# Reading mutations in a minibinder against UPF0102 protein JGI1_02250

The target, the bacterial UPF0102 protein JGI1_02250: MKKDKGKIGEDIAVKFLSRKGYKILKRNYRYGHGEIDIIAMDKDVLIFVEVRMKLSDKFGSPEDSITIKKREQLKKIANAFIQMNDVNFSECRFDVIGITFKDGKFTINHIENAFQ

The starting binder, 72 residues long: SLIEKAAKELIEKIKKMSPEERDQLIDTVVDLVEGFQRLQNDKSDEVSREARKRYAAGSSIILLAFLYLDNQ

Backbone model:
């Protein structure tokens, strides 16, 4: 089914982060059987971003769907990026950008430190 | 719906856009969505209500057109 975030969801998230002054380092970074949608830098903070887009919202925000299994997968991929790309940072975090279509309206919700 | 019809009509225009024009359109979408979200906090004013409707319609038309293109 092709109603997931798609290319447009990532393009929106990239633009949204860029307007906040983040530097986009990588998109769709793959390691093993998974990927991180966006890797960005805000000053010296390394940020791994998951983009979620829902065209029908039954439970509020998209970040509610990040399972423990998914969190562990994302941490593994993030560690691989850090080891393979020689990046300098003082701290890192995992964010979610949720793009929701509800009641005929799109909203963008950026959740910093969505999980640890 | 009228939004869906407008979105389908926009598809052909998007296909002819340069990469720079598409980037400007995405920037417009983000601006419209952010504008709508700001006006959510000001619900006491009829002018604000009409502006919210226009922002929502505009962003929805553009986003649906891109979603249709992503699914081709």
């Amino acid at each position: 089914m092709k109603k997931d975030k798609g290319k447009i969801g990532e393009d929106i998230a990239v633009k949204f982060l860029s307007r906040k002054g983040y530097k986009i380092l990588k998109r769709n970074y793959r390691y093993g059987h998974g990927e991180i949608d966006i890797i960005a830098m805000d000053k010296d903070v390394l940020i791994f971003v998951e983009v979620r887009m829902k065209l029908s919202d039954k439970f509020g925000s998209p970040e509610d769907s990040i399972t423990i299994k998914k969190r562990e997968q994302l941490k593994k991929i993030a560690n691989a990026f850090i080891q393979m790309n020689d990046v300098n940072f003082s701290e890192c975090r995992f964010d979610v950008i949720g793009i929701t279509f509800k009641d005929g309206k799109f909203t963008i919700n950026h959740i910093e430190n969505a999980f640890q | 719906s009228l939004i869906e019809k407008a979105a389908k009509e926009l598809i052909e225009k998007i296909k002819k856009m340069s990469p720079e024009e598409r980037d400007q359109l995405i920037d417009t979408v983000v601006d419209l969505v952010e504008g709508f979200q700001r006006l959510q906090n000001d619900k006491s004013d009829e002018v604000s209500r009409e502006a919210r409707k226009r922002y929502a319609a505009g962003s929805s038309i553009i986003l649906l057109a891109f979603l249709y293109l992503d699914n081709q």

The site combines a target helix, carrying I8, D11, I12, K15, F16 and R19, with strand and loop residues including M53, L55 and G104 to I108. It offers hydrophobic surface, charged side chains and exposed backbone, which the binder meets with helices 2 and 3. Nothing here is measured in a lab: every structure and outcome is computed.

Each mutant is compared with the parent, the best design so far, and replaces it only after a predicted gain. Residues belong to the binder unless marked as the target's.

## 1. V30→S

V30, on helix 2, nestles among target I12, K15, F16 and R19. How does a small, polar serine fare there?

Prediction: A large loss, and the binder can no longer be placed reliably. Serine probably leaves a gap and buries a hydroxyl where valine supplies nonpolar surface.

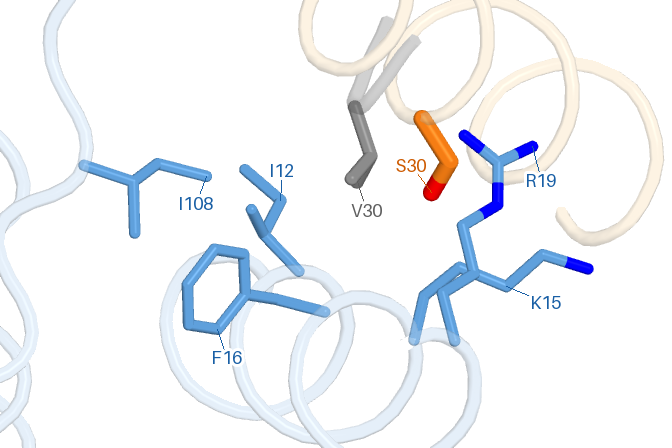
V30→S beside target I12, K15, F16 and R19, with the old side chain gray, the new one orange and target residues blue. In every panel, a dashed line is a polar contact in that particular model; the description keeps to bonds found in a majority of the models.

## 2. D31→M + G58→I + D70→E

D31, on helix 2, forms a salt bridge with target R19. On helix 3, G58 has no lasting target contact, while D70 touches target K7 and I8 and hydrogen-bonds to their backbone. What do the three mutations do together?

Prediction: A gain, making this the parent. M31 lies against target R19, E70 keeps the backbone bonds, and I58 stays off the interface. Methionine may suit arginine's hydrocarbon stem, and replacing glycine may steady the helix, but no single mutation can be credited.

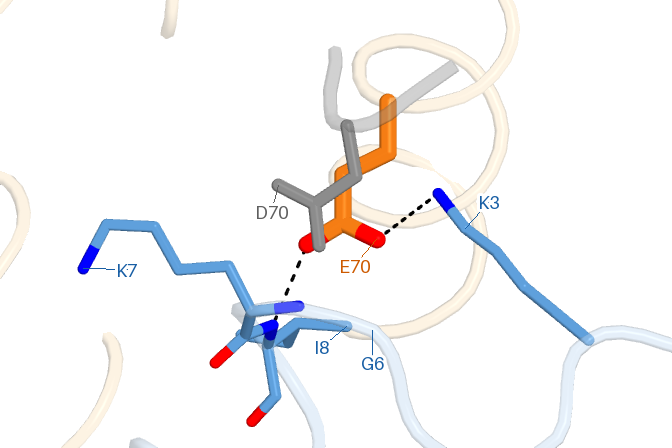
D70→E beside target K3, G6, K7 and I8.

## 3. A56→Y

A56, on helix 3, only grazes target G104 and K105. What happens with a tyrosine's longer reach?

Prediction: A loss, although the ring now rests against both residues and V33 regains a contact with target F106. The added contacts do not explain the result.

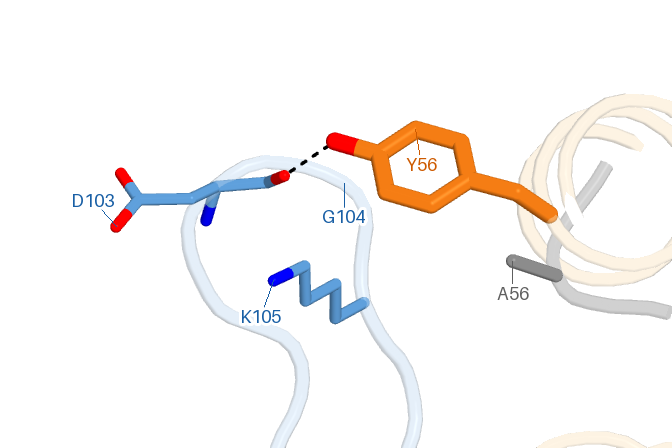
A56→Y beside target D103, G104 and K105.

## 4. V30→E + E34→Y + N71→M

V30 sits against the target helix, E34 touches target F16 and pairs with target R19, and N71 brushes target M1. How does the interface take these replacements?

Prediction: The loss is large, with no dependable binding arrangement. Burying a charge at position 30 is a likely cause, in keeping with the serine result, though the other mutations may contribute.

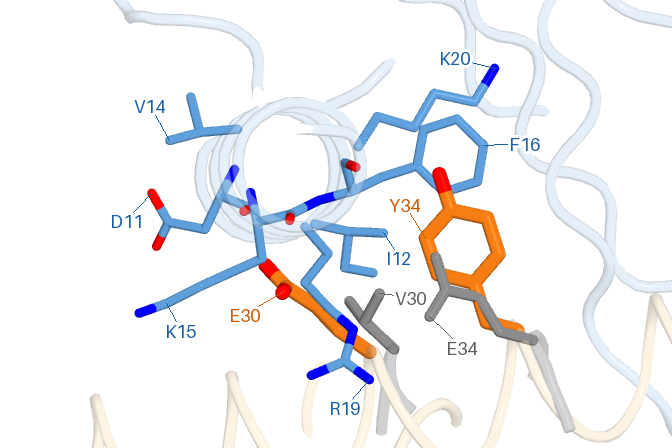
V30→E + E34→Y, laid onto the parent's pose, beside target I12, K15, F16 and R19.

## 5. I26→H

I26, on helix 2, lies against target I8, D11 and I12. What does histidine make of these mixed neighbors?

Prediction: A loss. H26 hydrogen-bonds to target D11 and touches target K5 and I8, but the binder shifts, and D23 and D27 lose their salt bridges to target K15 and R19. The new bond apparently cannot repay the lost packing and charge pairing.

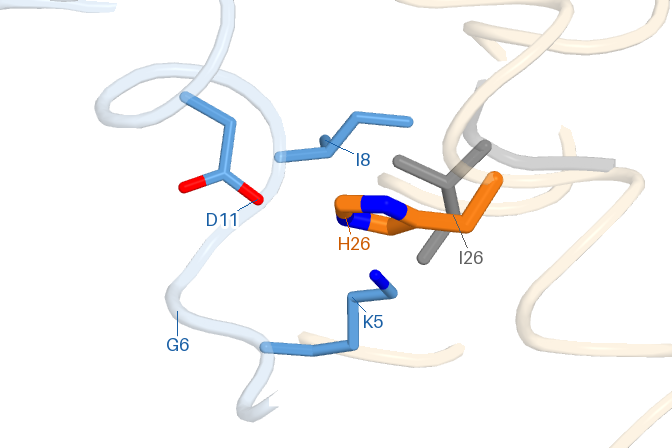
I26→H beside target K5, G6, I8 and D11, with the parent laid onto the new pose.

## 6. Q37→L + L67→W + E70→F

Q37 hydrogen-bonds to the backbone of target I108, and E70 to that of target K7 and I8. L67 touches target M1, I8, M53, L55 and F106. What follows from a leucine and two aromatics?

Prediction: This mutant takes a large loss, and its placement is uncertain. The side chains at 37 and 70 can no longer hydrogen-bond, and tryptophan may crowd its neighbors; these possible causes cannot be separated.

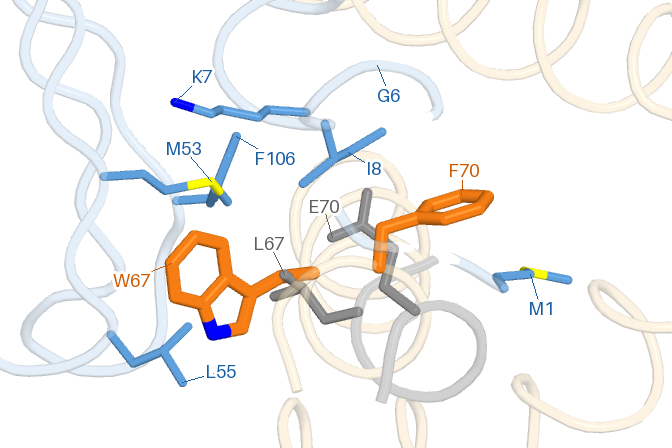
L67→W + E70→F beside target K7, I8, M53, L55 and F106.

## 7. L67→V

L67, on helix 3, reaches target M1, I8, M53, L55 and F106. What if it stays hydrophobic but becomes shorter?

Prediction: A gain, and V67 is carried forward. The binder shifts, setting valine against target M53, K54 and L55 and bringing V29 and V33 onto target F106, while D27 loses its salt bridge. A shorter side chain plausibly lets the helices settle more comfortably.

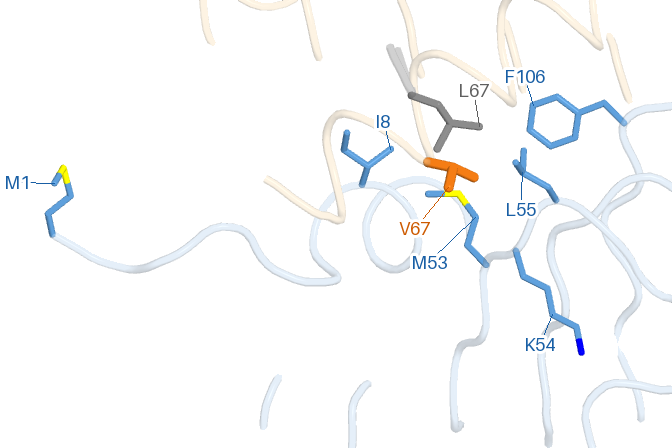
L67→V beside target I8, M53, K54, L55 and F106.

## 8. S18→T + V67→L + E70→D

S18 lies in a loop off the interface. V67 meets target M53, K54 and L55, while E70 now touches target G6 and M53 and bonds to the backbone of target I8 and G9. How do three conservative mutations add up?

Prediction: They add up to a loss. L67 no longer meets target K54, and D70 holds only target I8. Undoing the valine gain probably contributes, and aspartate's shorter reach may too.

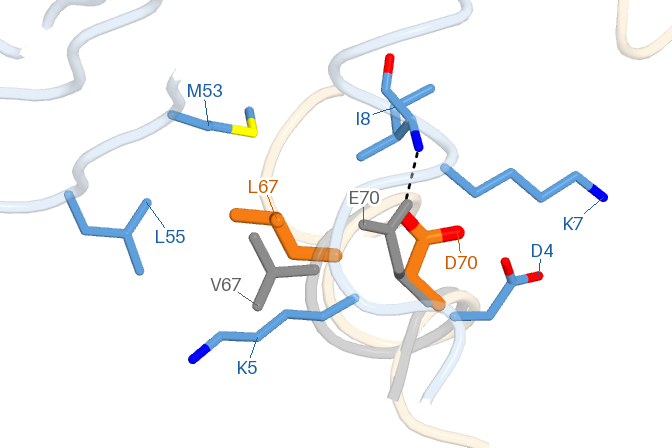
V67→L + E70→D beside target K7, I8, M53 and L55, with the parent laid onto the new pose.

## 9. M31→D + L63→M + V67→L

M31 leans on target R19. L63 spans target M53, L55, T100, F101 and F106, next to V67 on target M53 to L55. Which way does this combination go?

Prediction: Toward a loss. D31 restores a salt bridge to target R19, but M63 keeps only target F101 and F106, and L67 only target L55. Thinner packing along helix 3 may outweigh the recovered charge pair.

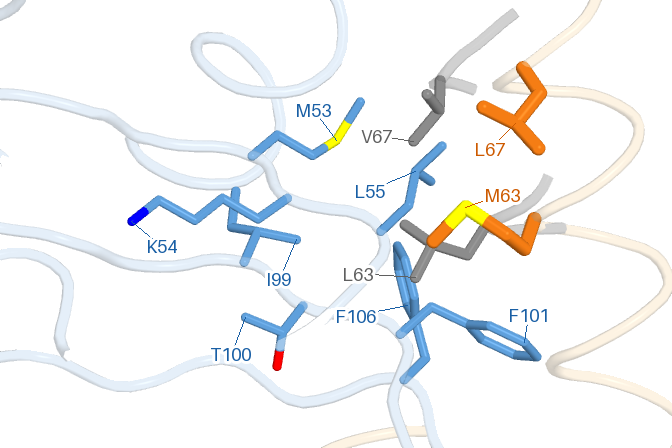
L63→M + V67→L beside target M53, L55, F101 and F106.

## 10. F66→V

F66, on helix 3, sets its ring against target I8, I12, M53 and F106. What comes of exchanging it for valine?

Prediction: A gain, so V66 joins the parent. Valine keeps all those partners except target I12. On helix 2, I26 regains target I8, and D27 and V30 regain target R19. Less bulk may let that helix seat better.

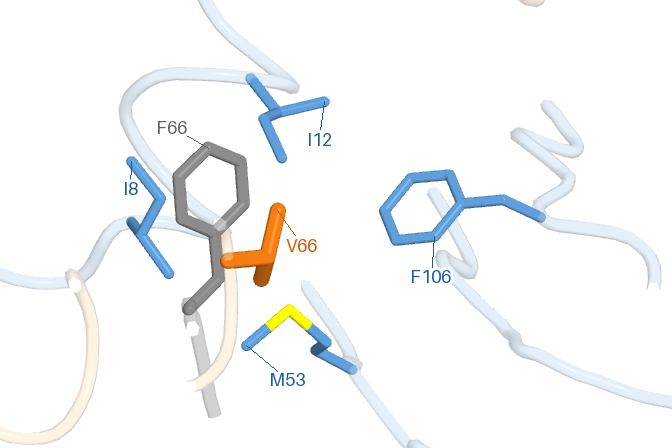
F66→V beside target I8, I12, M53 and F106.

## 11. E34→I + Q40→A + S60→G

E34 touches target F16 and pairs with target R19, Q40 hydrogen-bonds to target K105, and S60 skims target F101. What happens without these polar side chains?

Prediction: A large loss leaves the binder without a trustworthy position. Removing the salt bridge and hydrogen bond could matter, as could putting glycine into helix 3.

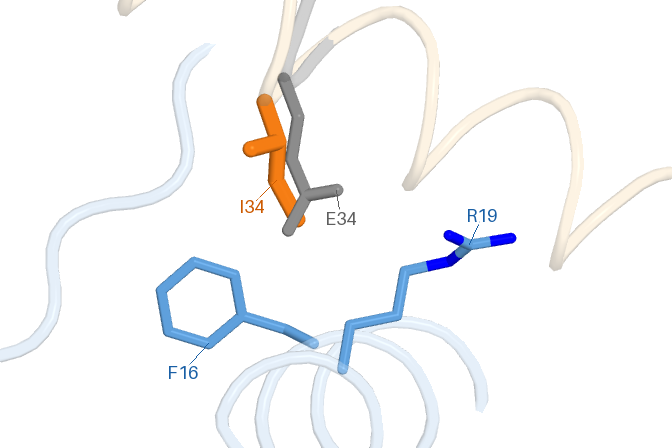
E34→I beside target F16 and R19.

## 12. S60→G

S60 makes only glancing contact with target F101. What does glycine do here on its own?

Prediction: Again a large loss, though the contacts hardly change, with V67 adding target L55. Glycine's flexibility may destabilize helix 3. Since this mutation suffices for a large loss, mutant 11 says little about E34 or Q40.

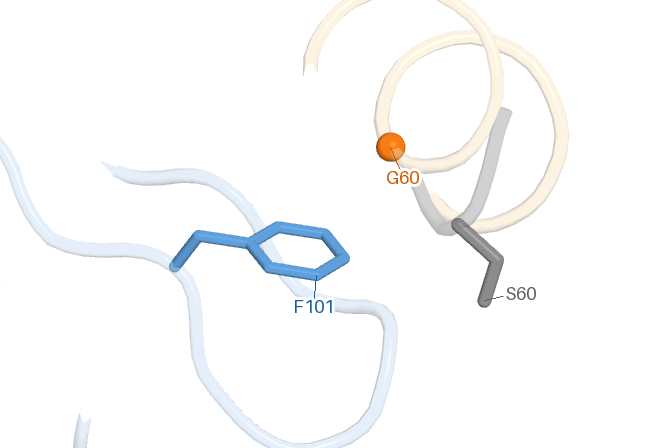
S60→G beside target F101.

## 13. I14→L + S48→A + V66→F

I14, on helix 1, and S48, on helix 3, have no persistent target contact. V66 touches target I8, M53 and F106. How does this trio compare with the parent?

Prediction: It shows a large loss. F66 picks up target I12 and gives up target M53. Restoring the ring probably costs something, but the other mutations could also disturb the binder's fold.

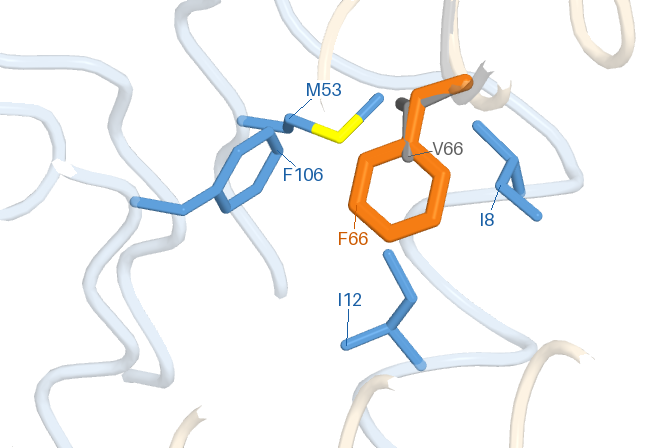
V66→F beside target I8, I12, M53 and F106.

## 14. I11→A

I11, on helix 1, lies away from the target. What is the effect of trimming it to alanine?

Prediction: A large loss. A11 also stays off the interface, yet the binder shifts: V30 leaves target R19 and I108, while L63 finds target I12 and F106. Isoleucine may support the core that positions the binding helices.

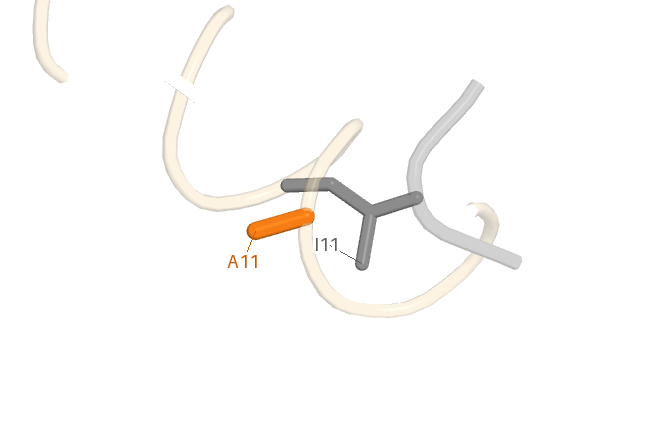
I11→A, with no target residue near enough to draw.

## 15. S59→G

S59, on helix 3, touches target K105 and F106 and hydrogen-bonds to the latter's backbone. How does glycine fare in its place?

Prediction: The result is a large loss, with no reliable docking. Losing serine's hydroxyl probably removes an anchor to the target strand, and glycine may also loosen the helix.

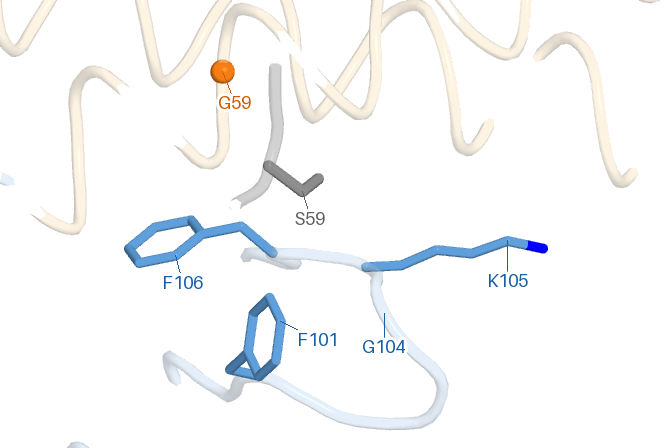
S59→G, laid onto the parent's pose, beside target F101, G104, K105 and F106.

## 16. I26→V

I26 now contacts target I8, D11, I12 and K15. What difference does one carbon fewer make?

Prediction: A large loss. V26 reaches only target I12 and K15, and farther along helix 2, contacts with target T107 and I108 drop away. Together with the histidine result, this suggests that both length and nonpolar shape matter here.

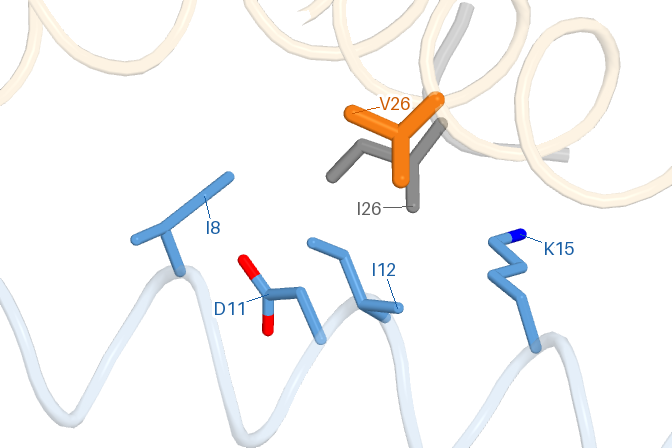
I26→V beside target I8, D11, I12 and K15.

## 17. L69→Q

L69, near the end of helix 3, rests on target I8. What does a polar glutamine do there?

Prediction: It brings a large loss. Q69 scarcely reaches target I8, and V30, V33 and S59 shed contacts with the target strand, although F36 gains one. An amide is probably a poor cover for the hydrophobic target I8.

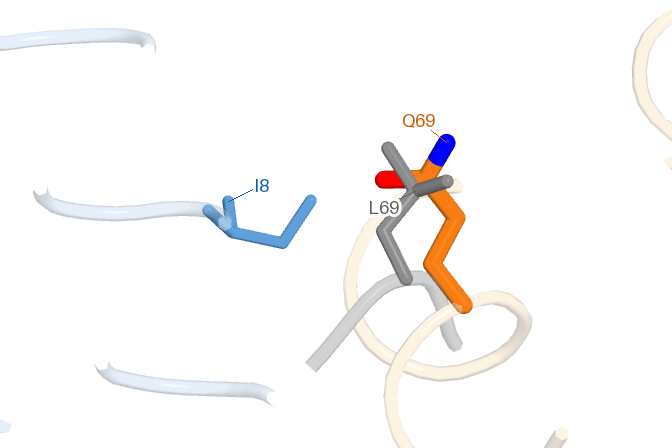
L69→Q beside target I8.

## What the target wants

The best design carries D31→M + G58→I + F66→V + L67→V + D70→E, from mutants 2, 7 and 10. It shows a large predicted gain over the start, with a confidently modelled interface.

Its sequence: SLIEKAAKELIEKIKKMSPEERDQLIDTVVMLVEGFQRLQNDKSDEVSREARKRYAAISSIILLAVVYLENQ

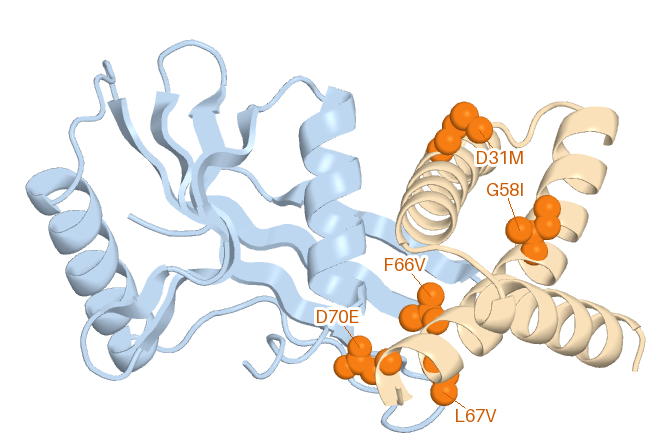
The final complex, with the target pale blue, the binder pale orange and side chains that differ from the start as orange spheres.

Along helix 2, the predictions favor a closely fitted hydrophobic stripe: isoleucine at 26 and valine at 30 against the target helix, with V33 on target F106 to I108. Acidic D23, D27 and E34 pair with target K15 and R19, and Q37 bonds to the target backbone, though neither these residues nor V33 are tested alone.

Along helix 3, they favor compact valines at 66 and 67, leucine at 69 against target I8, and serines at 59 and 60. In the model, Y55 and S59 hydrogen-bond to the backbone of target F106, while L63 covers target L55 and F101.

The predictions disfavor polar replacements at 26, 30 and 69, a shorter side chain at 26, extra bulk at 56, 66 or 67, and glycine at 59 or 60. They also favor keeping I11, which probably supports the interface from within the binder.